Target, an acyl-CoA thioesterase from Gammaproteobacteria: MIELEATVEVLVAYHDCDPAGVVWHGNYLRYFDEARCVLLDKINYGYTEMEKAGHVWPVIDANVRYLKAVGFDEKIQVTARLEEYEYRLKLSYQVHNSAGALVTKGMTVQVAVNKETEEMCMGSPRVLFERLGIEYV

Starting binder, a nanobody numbered sequentially along its chain: QVQLQESGGGLVQAGGSLRLSCAVSGIAIENFRMYWYRQAPGKQRELVAIITIGGLTWYADSAKGRFTISRDNTKNTVYLQMDNLKPEDTAVYYCNAKDYSNDYWGQGTQVTVSS

Here is the predicted structure of the unmutated complex.
Amino acid sequence: MIELEATVEVLVAYHDCDPAGVVWHGNYLRYFDEARCVLLDKINYGYTEMEKAGHVWPVIDANVRYLKAVGFDEKIQVTARLEEYEYRLKLSYQVHNSAGALVTKGMTVQVAVNKETEEMCMGSPRVLFERLGIEYV
Amino acid sequence: QVQLQESGGGLVQAGGSLRLSCAVSGIAIENFRMYWYRQAPGKQRELVAIITIGGLTWYADSAKGRFTISRDNTKNTVYLQMDNLKPEDTAVYYCNAKDYSNDYWGQGTQVTVSS
Repeated sequence: MIELEATVEVLVAYHDCDPAGVVWHGNYLRYFDEARCVLLDKINYGYTEMEKAGHVWPVIDANVRYLKAVGFDEKIQVTARLEEYEYRLKLSYQVHNSAGALVTKGMTVQVAVNKETEEMCMGSPRVLFERLGIEYV
Repeated sequence: QVQLQESGGGLVQAGGSLRLSCAVSGIAIENFRMYWYRQAPGKQRELVAIITIGGLTWYADSAKGRFTISRDNTKNTVYLQMDNLKPEDTAVYYCNAKDYSNDYWGQGTQVTVSS
């Protein structure tokens, strides 16, 4: 069982908000992407390292559940957590406001695609297991 | 040609503050994730802080509450404000810029915190 997570702080910008004055629902996916990048940087497997290893990792599934609106100039904490890595890269996300309340949650799934052949990998590349510190058997 | 130049290091007493700067030329930092790393003698280089393209920040546990990363895209410069410095913060601090394909490093600036 691997315990890997990263929390980023967001100060909600005016341009992140829709006409109702709350974070436009699509911007949560951007926050998730940025938190995921930080999580992957912690294991030295960011997008630059993925490319060097010959892979791209498209998102193939995403889900967001909006629980409480977040407005301009609010500080929120976006936590990405590794859920699955053997065949797909599955992350969960939780967004908390400054009062510590859960305001949004989500999930993404990515699969490895070989850059040269353009084929989806059946399981996650060995390099991912190595960066997680897991024995690949 | 891309150049990252750190400055603002030096000798400071414990409890003091320093502000590091990373002046960048050859790229527009607004298109890059910006990082601060540090390396103490005999230790592995460790990640200290990140500021994303969208302005989101992350800090290592050793830096949380004391260090602040920021960027000024008009000056093409990234900063690390370091407050309440401890002897354990003594290290060479490196600026790093990454996008999908590129990974640029500065030469580093020495920070020494005396007790």

The target site combines a helical surface, including Glu34, Val38, Asp41 and Tyr47 to Glu49, with a strand running from Ala6 to Val10. At the start, the binder's CDR2 loop meets the strand and the helix beside it, while CDR3 lies near Tyr47 to Glu49. Every structure and binding outcome here is computed, not measured. Each candidate substitutes one binder residue in the working design, the best so far, and is compared with it.

Problem: Does the Trp58Met candidate, in CDR2, hold the target more tightly?

Solution: Seemingly not; its predicted grip loosens sharply. Trp58 rests against the target's Val38 and Lys42, whereas the methionine candidate cannot be placed reliably. A thin, flexible chain probably cannot replace the broad ring.

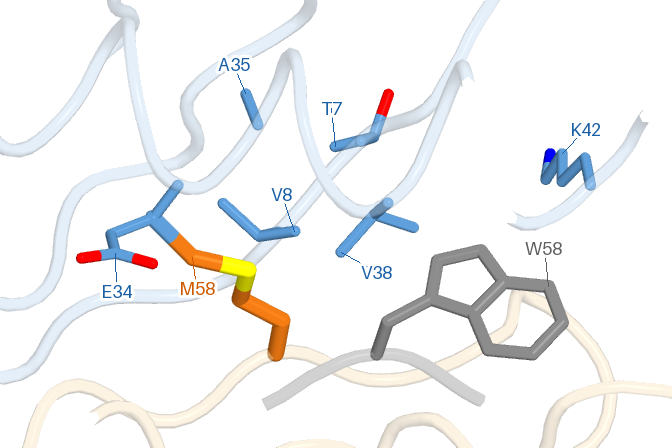
Trp58Met with target Val8, Val38 and Lys42, showing the old side chain in gray, the new in orange and target residues in blue. Only one of the repeated predictions is pictured each time, with dashes for its possible hydrogen bonds; only those that persist from model to model count as bonds in the text.

Problem: What is the predicted binding consequence of Asp103His in CDR3?

Solution: Decline, and a large one. Asp103 lies near the target's Glu49, so removing its negative charge might seem helpful. Yet the histidine candidate has no dependable binding arrangement, which the contacts do not explain.

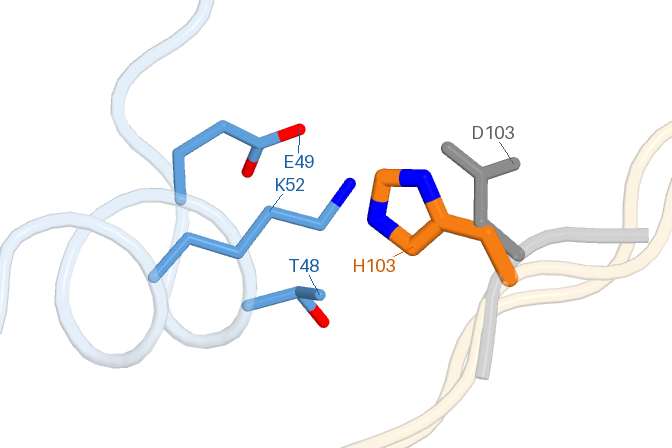
Asp103His with target Thr48, Glu49 and Lys52.

Problem: Is the predicted effect of Tyr100Arg, in CDR3, positive, negative or null?

Solution: Positive. Tyrosine lies against the target's Tyr47 and makes a backbone hydrogen bond to Thr48. Arginine trades these for a salt bridge with Glu51, and its charge plausibly suits this acidic patch. The candidate becomes the working design.

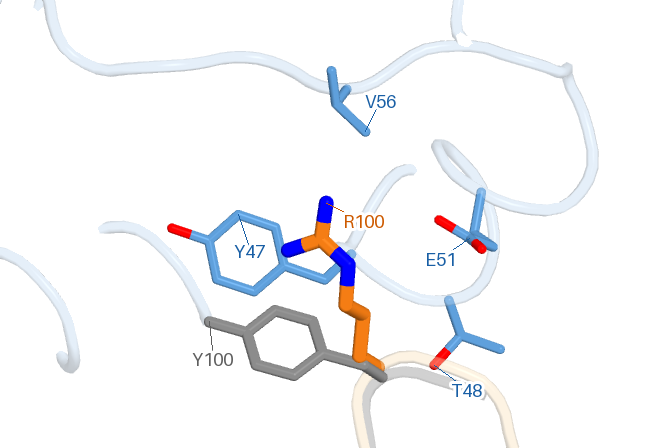
Tyr100Arg with target Tyr47, Thr48 and Glu51.

Problem: Could you check whether Asp103Arg gives the target a stronger partner?

Solution: No, a much weaker one is predicted. In the working design, Asp103 still neighbours the target's Glu49 but also forms a salt bridge with Lys52. Arginine would forfeit that pairing, and no reliable complex emerges. Together with histidine, this suggests that aspartate helps, whether through its charge or by shaping the loop.

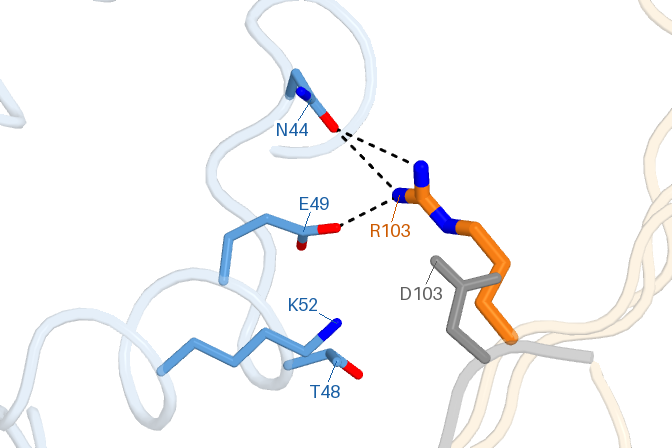
Asp103Arg with target Glu49 and Lys52.

Problem: Is Lys98Pro, in CDR3, expected to be deleterious to binding?

Solution: Yes, strongly. Lys98 forms a salt bridge with the target's Glu49, and with proline the docking becomes uncertain. Proline both removes the charge and restricts the backbone, and either could be responsible.

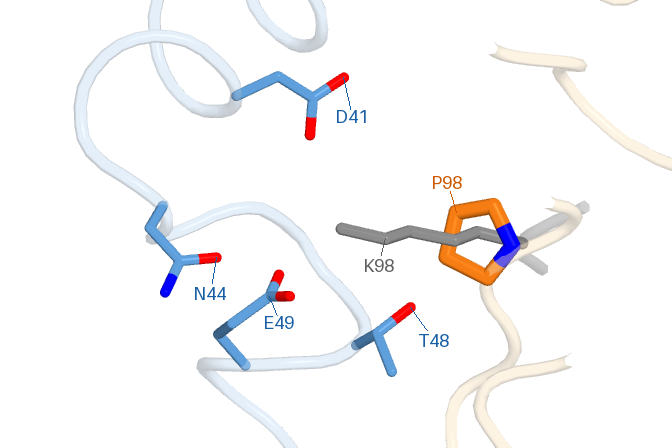
Lys98Pro laid onto the earlier design's pose, with target Asp41, Thr48 and Glu49.

Problem: Does the Tyr35Leu candidate, in CDR1, hold the target more tightly?

Solution: Seemingly yes; its predicted grip improves. Leucine gives up tyrosine's hydrogen bond to the target's Asp41 but stays in contact with it. The binder's Arg33 now forms a salt bridge with Asp41 and touches Cys37, and its Ile50 also reaches Asp41, although Arg100 loses its bridge to Glu51. The smaller side chain may let its neighbours close in. This substitution is kept.

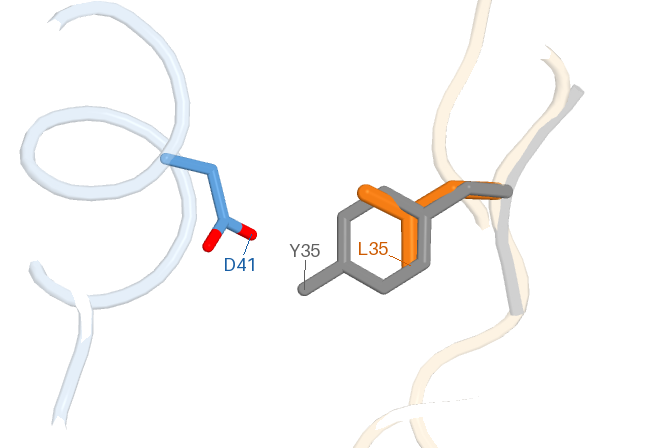
Tyr35Leu with target Asp41.

Problem: What is the predicted binding consequence of Gly54His in CDR2?

Solution: Decline. Gly54 hydrogen-bonds through its backbone to the target's Glu34. Histidine also bonds to Glu34 and adds packing against it and Arg30, but the binder's Asp99 loses its backbone hydrogen bond to Thr48. The extra bulk may shift the binder or strain the loop.

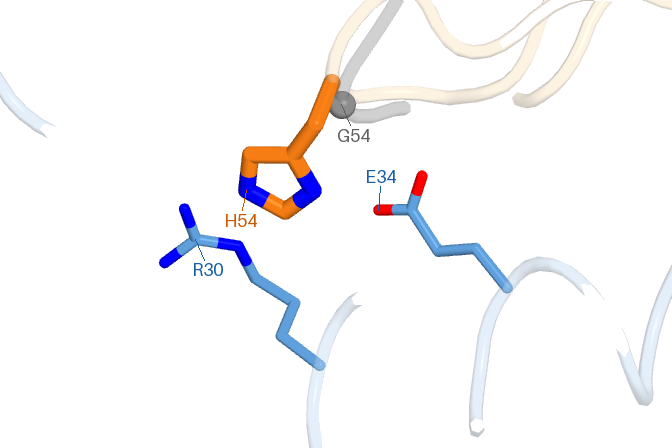
Gly54His with target Arg30 and Glu34.

Problem: Is the predicted effect of Ile50Ser, in CDR2, positive, negative or null?

Solution: Strongly negative. Ile50 sits against the target's Val38 and Asp41, while the serine candidate finds no convincing position. A small polar side chain probably leaves the hydrophobic Val38 poorly covered.

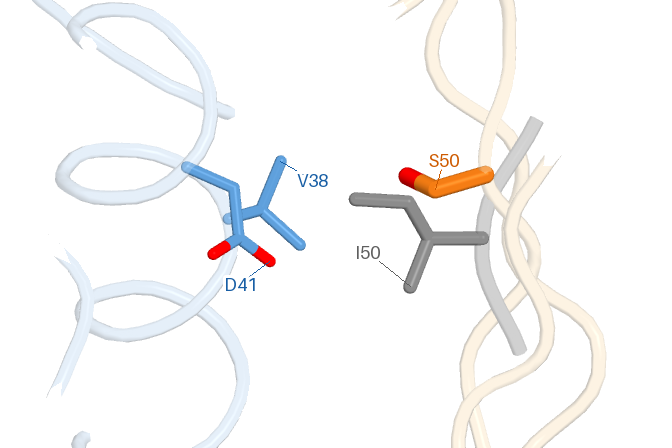
Ile50Ser with target Val38 and Asp41.

Problem: Could you check whether Trp58Pro gives the target a stronger partner?

Solution: No, the prediction is a far weaker one. Trp58 here spans the target's Ala6, Val38 and Lys42, and proline yields no trustworthy complex. As with methionine, the likely cost is the lost aromatic surface, perhaps compounded by a distorted backbone.

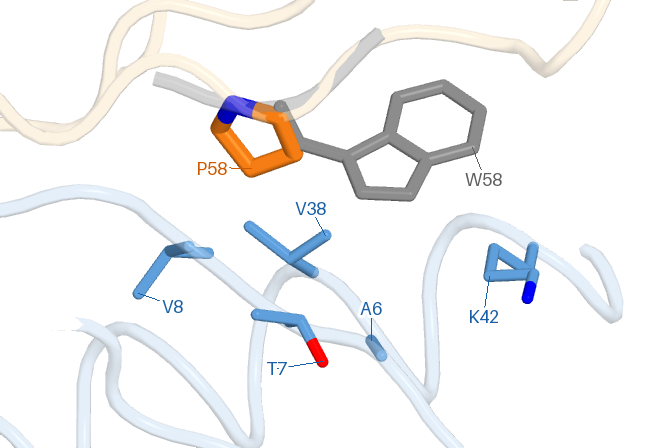
Trp58Pro laid onto the earlier design's pose, with target Ala6, Val38 and Lys42.

Problem: Is Leu56Gly, in CDR2, expected to be deleterious to binding?

Solution: No, it is predicted to be highly advantageous. Leucine presses on the target's Val8, Val10 and Glu34, whereas glycine only grazes Val8, Glu9 and Val10. Elsewhere, the binder's Lys98 gains contact with Asp41, and its Asp99 loses the backbone bond to Thr48. These contacts hardly explain so large a gain. Possibly, less bulk eases the neighbouring Thr57's backbone pairing with the target's Glu9. The candidate becomes the working design.

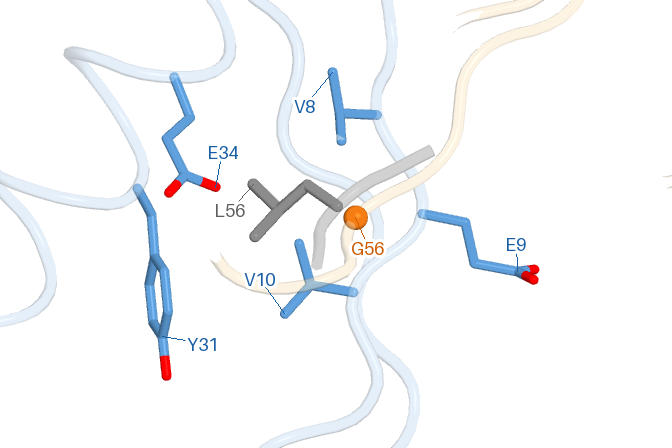
Leu56Gly with target Val8, Glu9, Val10 and Glu34.

Problem: Does the Arg100Gln candidate hold the target more tightly?

Solution: Seemingly not; its predicted grip stays similar. Arg100 now lies against the target's Tyr47 without a salt bridge, and glutamine does likewise. The charge appears dispensable in this setting, though the working design keeps arginine.

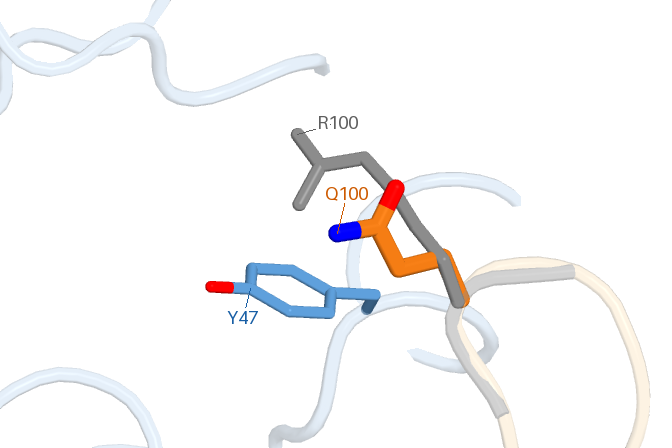
Arg100Gln with target Tyr47.

Problem: What is the predicted binding consequence of Ile53Pro in CDR2?

Solution: None to speak of. Both residues merely brush the target's Glu34. The binder's Arg100 gains a salt bridge with Asp33 but also approaches the like-charged Arg36, and its Asp103 meets Thr48. These shifts bring no net benefit, and isoleucine stays.

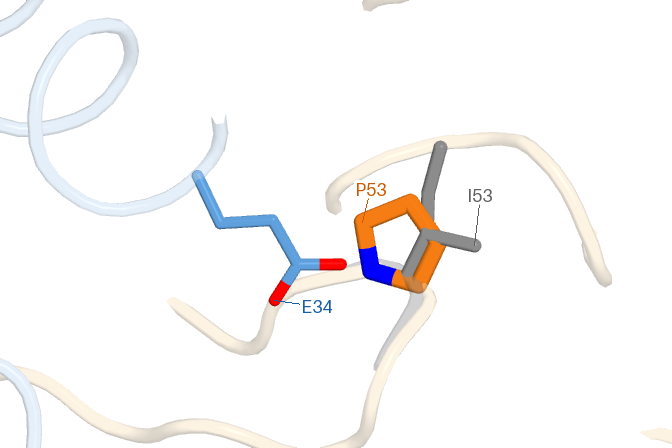
Ile53Pro with target Glu34.

Problem: Is the predicted effect of Ser101Gln, in CDR3, positive, negative or null?

Solution: Essentially null. Serine and glutamine both only skim the target's Thr48, although the binder's Asp103 gains contact with it. The position seems too peripheral for a longer polar chain to help, and serine stays.

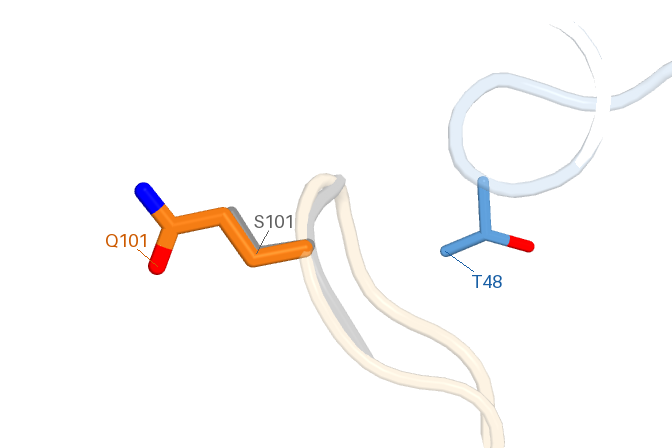
Ser101Gln with target Thr48.

Problem: Could you check whether Thr52Ala, in CDR2, gives the target a stronger partner?

Solution: No, a much weaker one is expected. Threonine both touches and hydrogen-bonds to the target's Glu34, while alanine keeps only the packing. The likely cost is leaving that carboxylate without its hydroxyl partner.

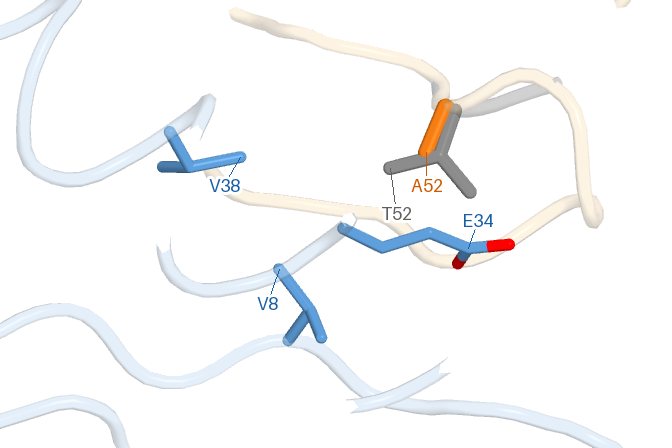
Thr52Ala with target Val8, Glu34 and Val38.

Problem: Is Arg33Lys, in CDR1, expected to be deleterious to binding?

Solution: Yes, plainly. Lysine preserves the salt bridge to the target's Asp41 but loses arginine's contact with Cys37. The binder's Lys98 gains a bridge to Asp41, yet both it and Leu35 stop packing there. Charge alone seems insufficient, and arginine's broad, flat tip may fit better.

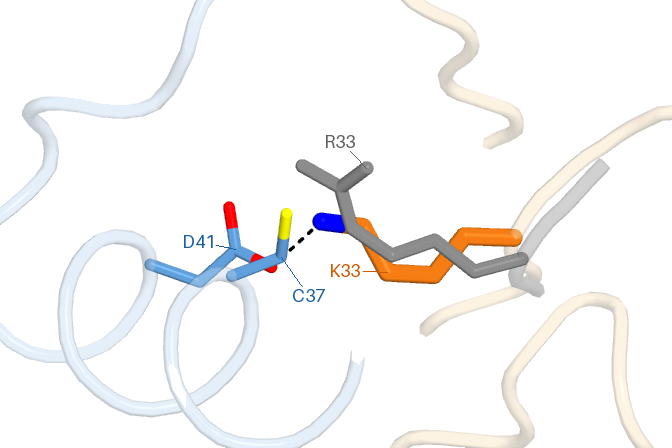
Arg33Lys with target Cys37 and Asp41.

Problem: Does the Arg100Tyr candidate hold the target more tightly?

Solution: Seemingly not; the modelled grip is about the same. Tyrosine keeps the contact with the target's Tyr47 and adds a hydrogen bond to Asp33. Arginine's earlier advantage over tyrosine thus seems to depend on context, perhaps on the Glu51 bridge that has since gone. Arginine is retained.

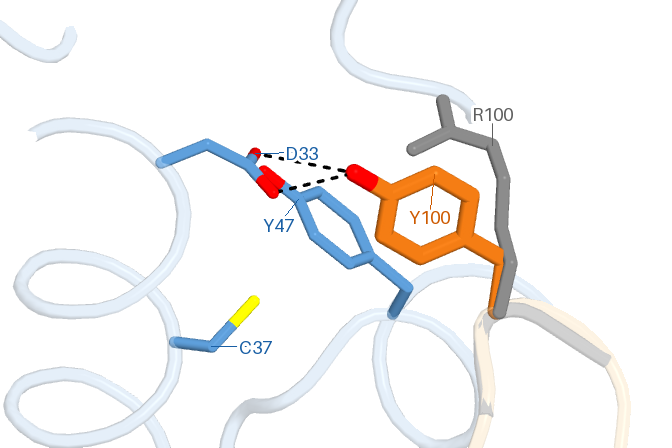
Arg100Tyr with target Asp33 and Tyr47.

The best design overall carries Tyr35Leu + Leu56Gly + Tyr100Arg. It is predicted to bind far better than the start, with a confidently modelled interface.

Final sequence: QVQLQESGGGLVQAGGSLRLSCAVSGIAIENFRMLWYRQAPGKQRELVAIITIGGGTWYADSAKGRFTISRDNTKNTVYLQMDNLKPEDTAVYYCNAKDRSNDYWGQGTQVTVSS

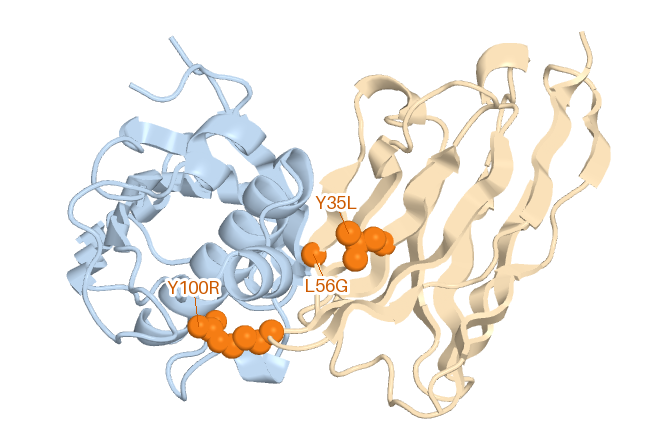
The whole final complex, with the target in pale blue, the binder in pale orange and side chains that differ from the start as orange spheres.

The predictions favor a binder that covers the target's Val38 with large hydrophobic side chains, Ile50 and Trp58, and meets Glu34 with the hydroxyl of Thr52 and the backbone of Gly54. Around the target's Asp41, they favor arginine at binder position 33 and the compact leucine at 35, with Lys98 and the framework's Leu47 alongside. At the target's strand, they favor glycine at 56, next to the backbone bond between binder Thr57 and target Glu9.

Binder position 100 accepts arginine, glutamine or tyrosine against the target's Tyr47, and positions 53 and 101 tolerate the substitutions tried. The predictions argue against shrinking binder residues 50, 52 or 58, adding bulk at 54, restoring leucine at 56, or placing lysine at 33 or proline at 98. They also favor aspartate over histidine or arginine at 103, despite the like charge of the target's Glu49 nearby.